Side-chain edits in a nanobody against a CHC2-type zinc finger protein

A glycine in a helix, offering bare backbone where its neighbors offer side chains, marks the nanobody's site on the zinc finger CHC2-type domain-containing protein from Eubacteriales. The site also includes acidic loops and nonpolar helix and strand residues. All structures and outcomes described here are computed predictions, and none has been checked by experiment.

Target sequence: MEASKVIRKVHMDCPLCDKKHDVEERKRLASITIKGDKVDYEEHFFYCINADEEEREFETGAMANENLLNARNAYRVLHGLLTSEY

Starting nanobody: QVQLVESGGGLVQPGGSLRLSCAASGFTFSRFGMIWVRQAPGKGPEWIAHIHDSLILYRDDSTKGRFTISRDNAKNTLYLQMTSLKPEDTALYYCARALGYLRPPRYRGPGTQVTVSS

Structure prediction before any mutation:
Amino acid sequence: MEASKVIRKVHMDCPLCDKKHDVEERKRLASITIKGDKVDYEEHFFYCINADEEEREFETGAMANENLLNARNAYRVLHGLLTSEY
Amino acid sequence: QVQLVESGGGLVQPGGSLRLSCAASGFTFSRFGMIWVRQAPGKGPEWIAHIHDSLILYRDDSTKGRFTISRDNAKNTLYLQMTSLKPEDTALYYCARALGYLRPPRYRGPGTQVTVSS
Repeated sequence: MEASKVIRKVHMDCPLCDKKHDVEERKRLASITIKGDKVDYEEHFFYCINADEEEREFETGAMANENLLNARNAYRVLHGLLTSEY
Repeated sequence: QVQLVESGGGLVQPGGSLRLSCAASGFTFSRFGMIWVRQAPGKGPEWIAHIHDSLILYRDDSTKGRFTISRDNAKNTLYLQMTSLKPEDTALYYCARALGYLRPPRYRGPGTQVTVSS
């Protein structure tokens, strides 16, 4: 898994550490298998440095949807199909 | 400690319905997304549905019209209502605290078996 990059910090009520603080928004190139093909896509997530070392990453519902769309669109590009904004 | 315990599985005939429950404890349930995953014999895990706040996502259209994910934050409970069950729905169903739609979760329950057979 590639190293992630910090995009910005967002002040929010963090669900991992239960405190309001500046949480890093990060991105990375991630991989998943779709219909037997390895597909690389841009994954966005929040990172809490205060959380347990074993689980510092989380996604909002909107991020989960965006990541799914990014993965589906990467699959479509790989196979010459039309991309979608959904 | 994070704990997730599923219930509501069993043997059901094709066309039948089941409602699965997932009791959560050890974390602030309302602040996390939750998922249902199933694993059929000889297959890898298959994500079914994800709920975070009011946002609901289903992995594919084949289950979208038959399965409904919901939650009751006051009872720390996640639900999966399944209808029009088919033999290919036979699997171990488990809930998990979401890390995202596409990433394997770190915390899951032991699962509840659903068997659809005549």

Numbering runs sequentially along each chain. At the start, binder Arg31 and Phe32 in CDR1 meet the target loop around Pro15, CDR2 lies along target Thr60, Gly61 and Asn65, and CDR3 reaches from target Leu68 to Glu55. Each round edits the parent sequence, meaning the best design so far, and is compared with it.

Round 1 combines R31K and R106Y, and predicted affinity is essentially unchanged. Binder Lys31 keeps the salt bridges to target Asp13 and Asp18 but lacks arginine's hydrogen bonds to the loop backbone. Binder Tyr106 still lies against target Glu55 while losing Glu54. The missing bonds appear dispensable, and the parent sequence stays.

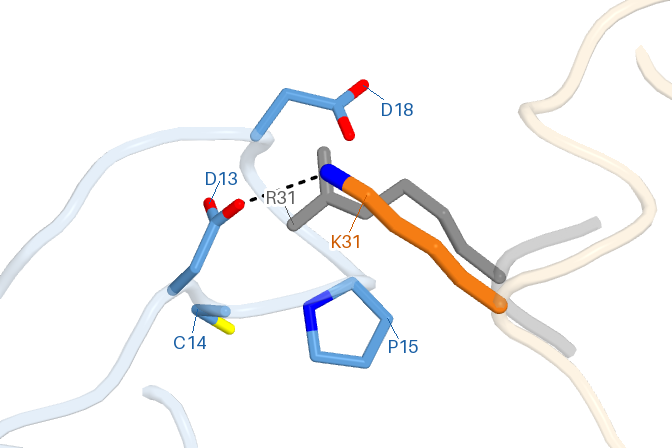
R31K beside target Asp13, Cys14, Pro15 and Asp18, with the old side chain gray, the new one orange and target residues blue. Dashes in these pictures mark polar contacts in a single prediction; some don't hold up in repeat predictions, and the text doesn't count them.

In round 2, H52F and R106L have little effect on predicted stability. Binder Phe52 covers target Thr60 and Gly61 as histidine does, suggesting that either flat ring suits this exposed backbone. Binder Leu106 retains contact with target Glu55. Neither edit is kept.

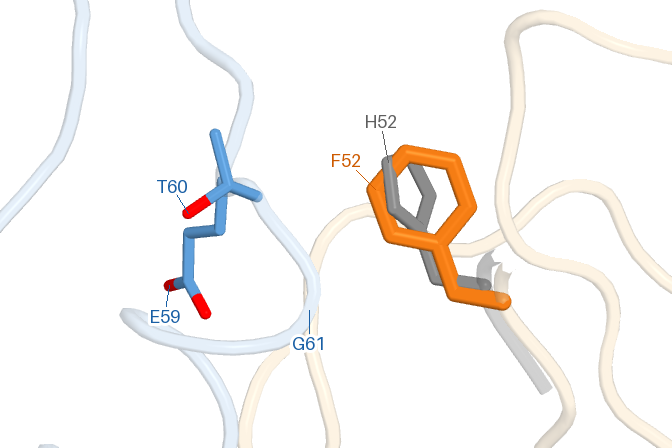
H52F beside target Glu59, Thr60 and Gly61.

Round 3 introduces L99K and Y101F, which together are predicted to stabilize the complex. Binder Lys99 rests against target Glu57, which leucine only grazes, bringing positive charge to an acidic surface. Binder Phe101 stays on target Leu68 and gains a hydrogen bond from its backbone to target Glu59. Either edit could be responsible, and both enter the parent sequence.

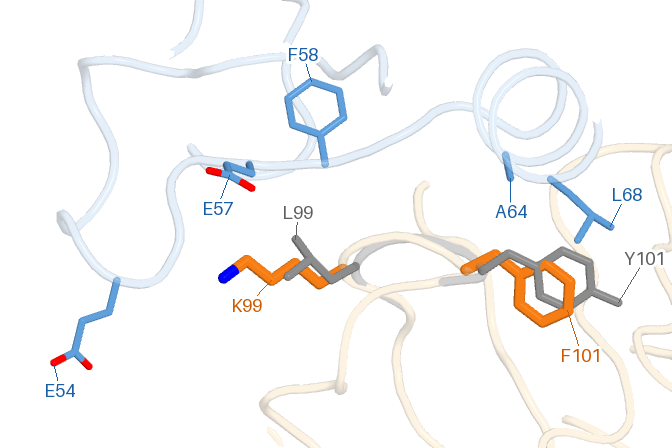
L99K and Y101F with target Glu54, Glu57, Phe58, Ala64 and Leu68.

With R103G and Y107D in round 4, predicted affinity decreases sharply. In the parent sequence, binder Arg103 pairs with target Glu2 and Glu43, and binder Tyr107 leans on target Glu55. The variant cannot be placed reliably and is dropped. Removing a cation and adding an anion plausibly suits this acidic site poorly.

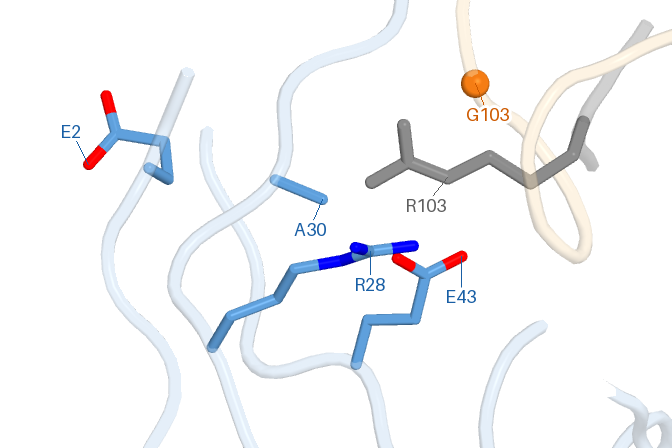
R103G with target Glu2, Arg28, Ala30 and Glu43.

H52D, alone in round 5, is predicted to destabilize the complex severely. The binder loses the ring that covers target Thr60 and Gly61, and no dependable bound arrangement emerges. A short carboxylate is probably costly to bury here, especially near target Glu59. Histidine stays.

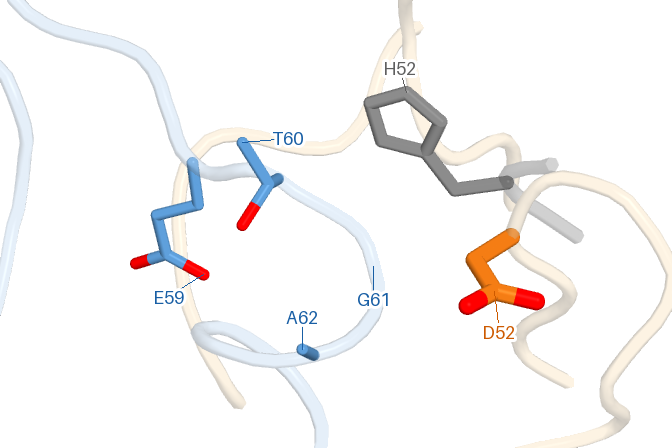
H52D with target Glu59, Thr60, Gly61 and Ala62.

Round 6 pairs F32L with H52R, giving a large decrease in predicted affinity. The binder gives up both the ring on target Pro15 and Leu16 and the ring on target Thr60 and Gly61. Lost flat packing may be the cause, but the modelled complex is too uncertain to show new contacts. Both edits are discarded.

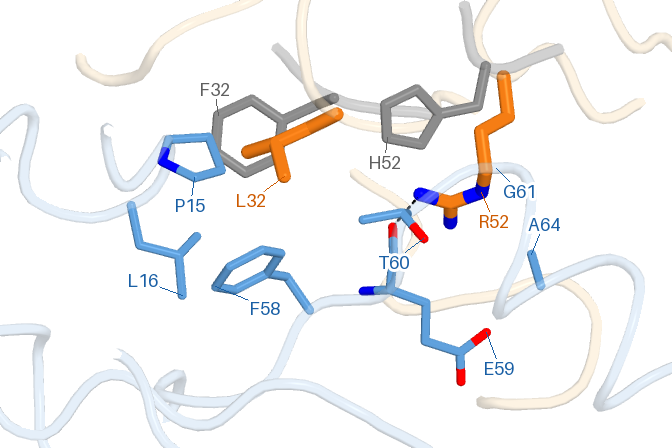
F32L and H52R with target residues including Pro15, Leu16, Thr60 and Gly61.

For R31L and D53Q in round 7, predicted affinity decreases. Binder Leu31 still touches target Pro15 but cannot form arginine's salt bridge to target Asp18. Binder position 53 has no persistent contact in either form, so the lost positive charge is the likelier cause, though it is not isolated. The parent sequence stands.

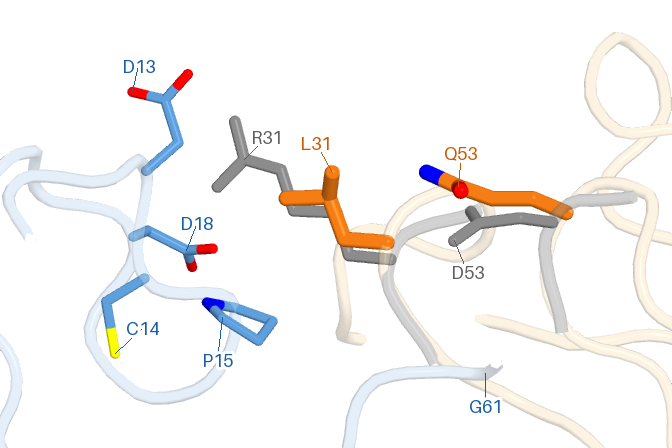
R31L and D53Q with target Asp13, Cys14, Pro15, Asp18 and Gly61.

The round 8 edit, L102S, is predicted to stabilize the complex and is carried forward. Binder Leu102 packs against target Ile32, Tyr41 and Leu68, whereas serine hydrogen bonds to target Glu43. Binder Trp47 now reaches target Leu68 and binder Lys99 pairs with target Glu55, although binder Arg103 loses its bridges to target Glu2 and Glu43. The smaller residue may let the nanobody settle differently.

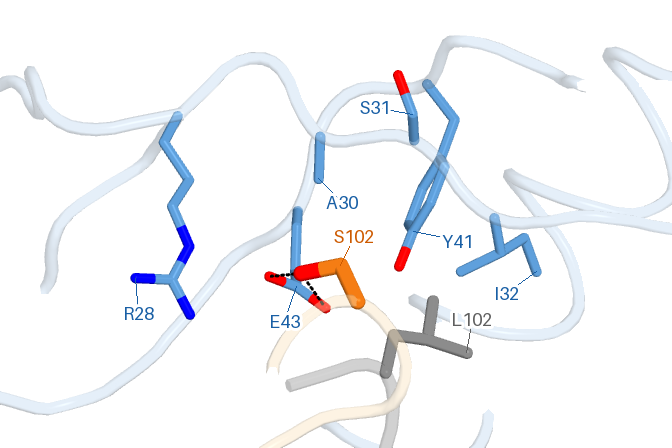
L102S near target Ile32, Tyr41 and Glu43, with the old binder superimposed on the new pose.

Round 9 tests R31F with R103Y, and predicted affinity decreases steeply. Binder Phe31 touches target Pro15 and Phe58 but forfeits the salt bridges to Asp13 and Asp18. Binder Tyr103 finds no lasting partner, where arginine pairs with target Glu57. Aromatic bulk seems a poor substitute for charge pairing at one or both positions, and the arginines remain.

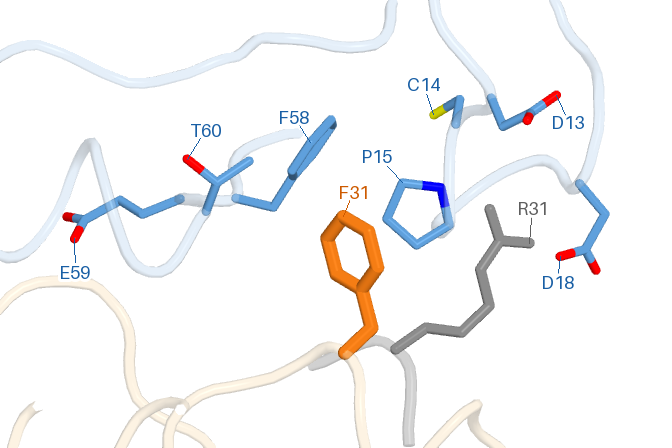
R31F with target residues including Asp13, Pro15, Asp18 and Phe58.

In round 10, F101Y restores the starting residue and is predicted to destabilize the complex. Binder Tyr101 keeps the packing on target Ala64 and Leu68, adding contact with Asn67 and a hydrogen bond to the Ala64 backbone. These gains do not explain the result; perhaps stripping water from the hydroxyl costs more than its bond returns. Phenylalanine is retained.

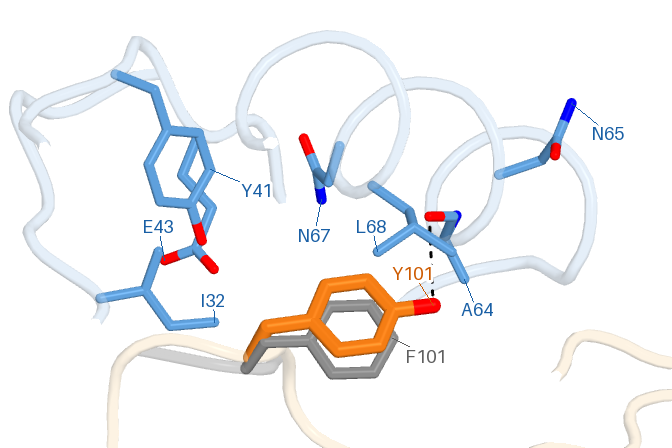
F101Y among target residues including Glu43, Ala64, Asn67 and Leu68.

H52T and R59H in round 11 are predicted to destabilize the complex strongly. Binder Thr52 reaches only target Gly61, losing Thr60 and the hydrogen bond to the Glu59 backbone. Binder His59 loses arginine's hydrogen bonds with target Thr33 and Arg72. The result fits a preference for a ring at binder position 52, though both edits may contribute. Neither is adopted.

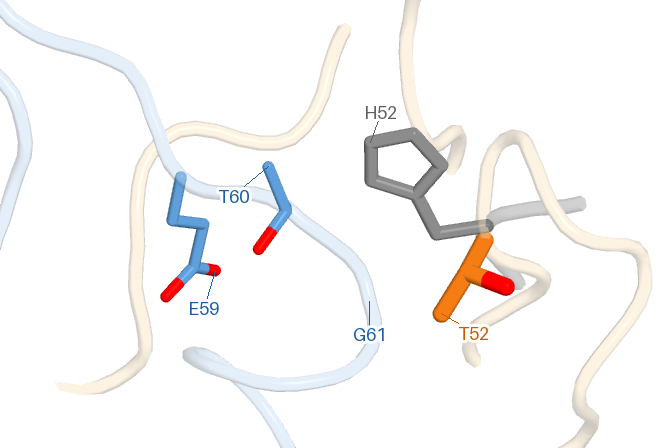
H52T beside target Glu59, Thr60 and Gly61.

Round 12 brings L55V and P105S, and predicted affinity increases greatly. Binder Val55 stays on target Gly61 while releasing Asn65, and binder Ser105 merely brushes target Glu55, where proline has no steady contact. Binder Phe101 gains packing on target Ile32, Tyr41 and Asn67, while binder Lys99 and Ser102 lose their bonds to target Glu55 and Glu43, respectively. A shorter side chain or a freer CDR3 backbone may seat the ring better. Both edits join the parent sequence.

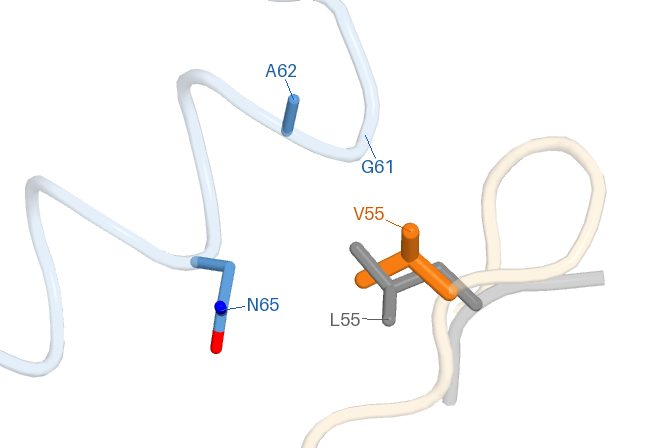
L55V beside target Gly61, Ala62 and Asn65.

Y107V in round 13 decreases predicted affinity. Binder Tyr107 lies against target Glu55, which valine scarcely reaches, and binder Arg31 also loses its salt bridges to target Asp13 and Asp18. The large ring may help orient the whole nanobody, and it is kept.

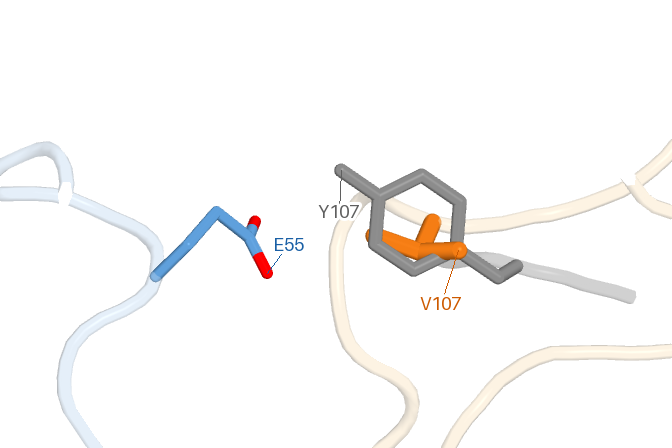
Y107V beside target Glu55.

Round 14 makes the edit H50F, which is predicted to destabilize the complex. Binder Phe50 presses on target Ala64, which histidine only skims, but binder Arg31, Trp47 and Val55 lose target Asp18, Leu68 and Gly61, respectively. The added bulk appears to shift the interface, so the edit is set aside.

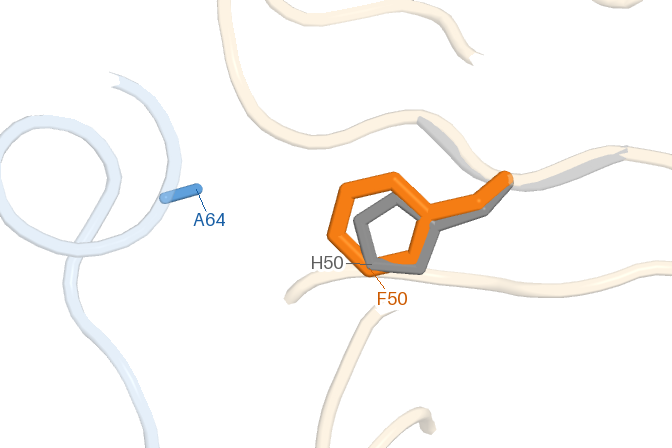
H50F beside target Ala64, with the old binder superimposed on the new pose.

After R106G in round 15, predicted affinity is about the same. Binder Gly106 loses the salt bridge to target Asp52 and the packing on Glu55, but its backbone still hydrogen bonds to that glutamate. The arginine side chain seems to contribute little despite its contacts. The parent sequence is unchanged.

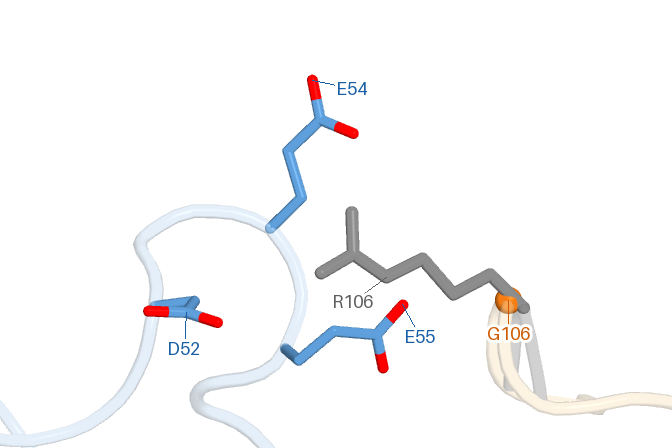
R106G with target Asp52, Glu54 and Glu55.

Round 16 combines Y58Q and S105K, and predicted affinity decreases. Binder Gln58 preserves the backbone hydrogen bond to target Arg72, and binder Lys105 loses only a marginal contact with target Glu55, so the local changes explain little. Elsewhere, binder Phe101 leaves target Ile32 and Tyr41, which may matter more. Neither edit goes forward.

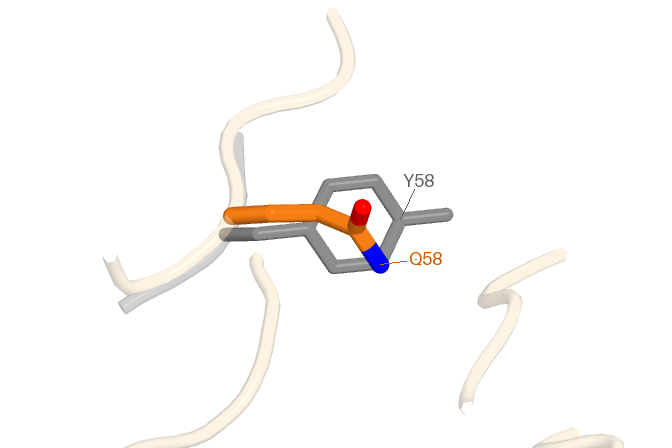
Y58Q, with no target residue near enough to be drawn.

Together, R31S and R106D in round 17 are predicted to destabilize the complex. Binder Ser31 loses the salt bridges to target Asp13 and Asp18 and hardly reaches Pro15, while binder Asp106 puts negative charge beside target Glu55. Lost attraction, new repulsion or both could account for this, and the pair is dropped.

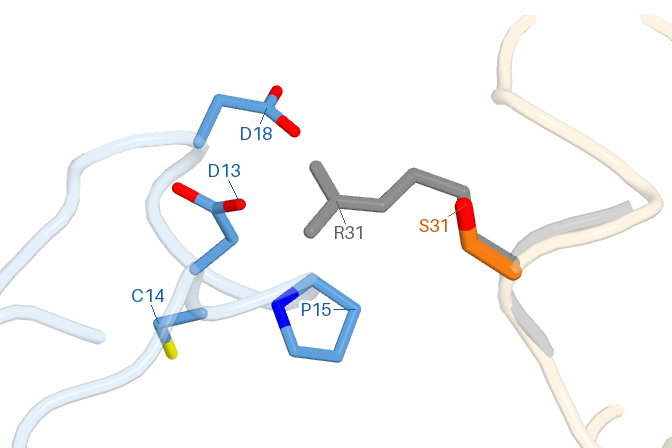
R31S with target Asp13, Cys14, Pro15 and Asp18.

In round 18, L57I causes a large decrease in predicted affinity. Binder Leu57 spans target Ala64, Asn65 and Leu68, whereas isoleucine touches only Leu68. Binder Trp47, Val55 and Tyr58 also lose contacts along that helix. Branching closer to the backbone probably spoils the fit even at equal size, and leucine stays.

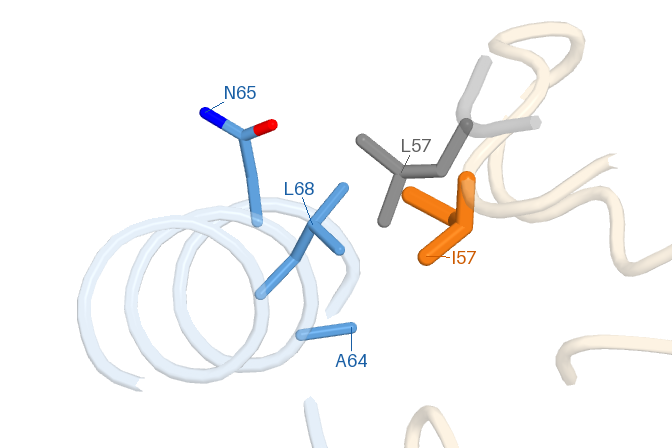
L57I against target Ala64, Asn65 and Leu68.

The best design overall is the one from round 12, carrying L55V, L99K, Y101F, L102S and P105S. Its predicted affinity is far higher than that of the start, and its interface is modelled with confidence.

Final nanobody: QVQLVESGGGLVQPGGSLRLSCAASGFTFSRFGMIWVRQAPGKGPEWIAHIHDSVILYRDDSTKGRFTISRDNAKNTLYLQMTSLKPEDTALYYCARAKGFSRPSRYRGPGTQVTVSS

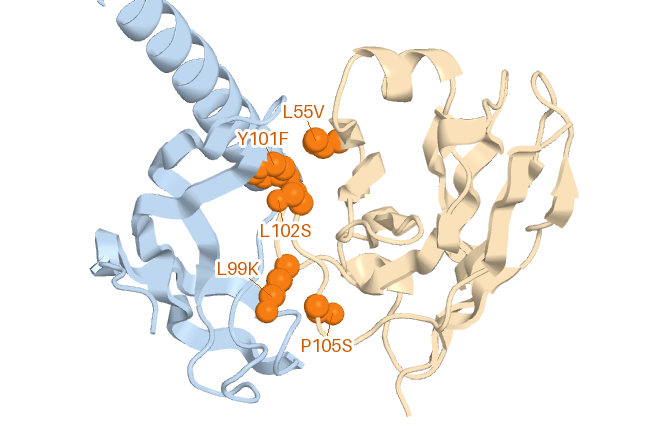
The final complex, with the target pale blue, the binder pale orange and side chains that differ from the start as orange spheres.

The predictions favor a binder that fits the target helix closely. This means a flat ring at binder position 52 over target Thr60 and Gly61, leucine at binder position 57, and phenylalanine at binder position 101 against target Ile32, Tyr41 and Leu68. In the binder, serine is preferred to leucine at position 102, and Val55 with Ser105 is favored as a pair.

Around this core, the predictions favor a cation at binder position 31 for target Asp13 and Asp18, and probably binder Arg103 for the target glutamates and binder Phe32 for target Pro15 and Leu16, although these preferences rest on paired edits. Binder Tyr107 is worth keeping against target Glu55, while binder position 106 tolerates varied uncharged residues. The binder changes to avoid are short or charged side chains at 52, isoleucine at 57, phenylalanine at 50, a hydroxyl on the ring at 101 and, more tentatively, new acidic residues facing the target's acidic loops.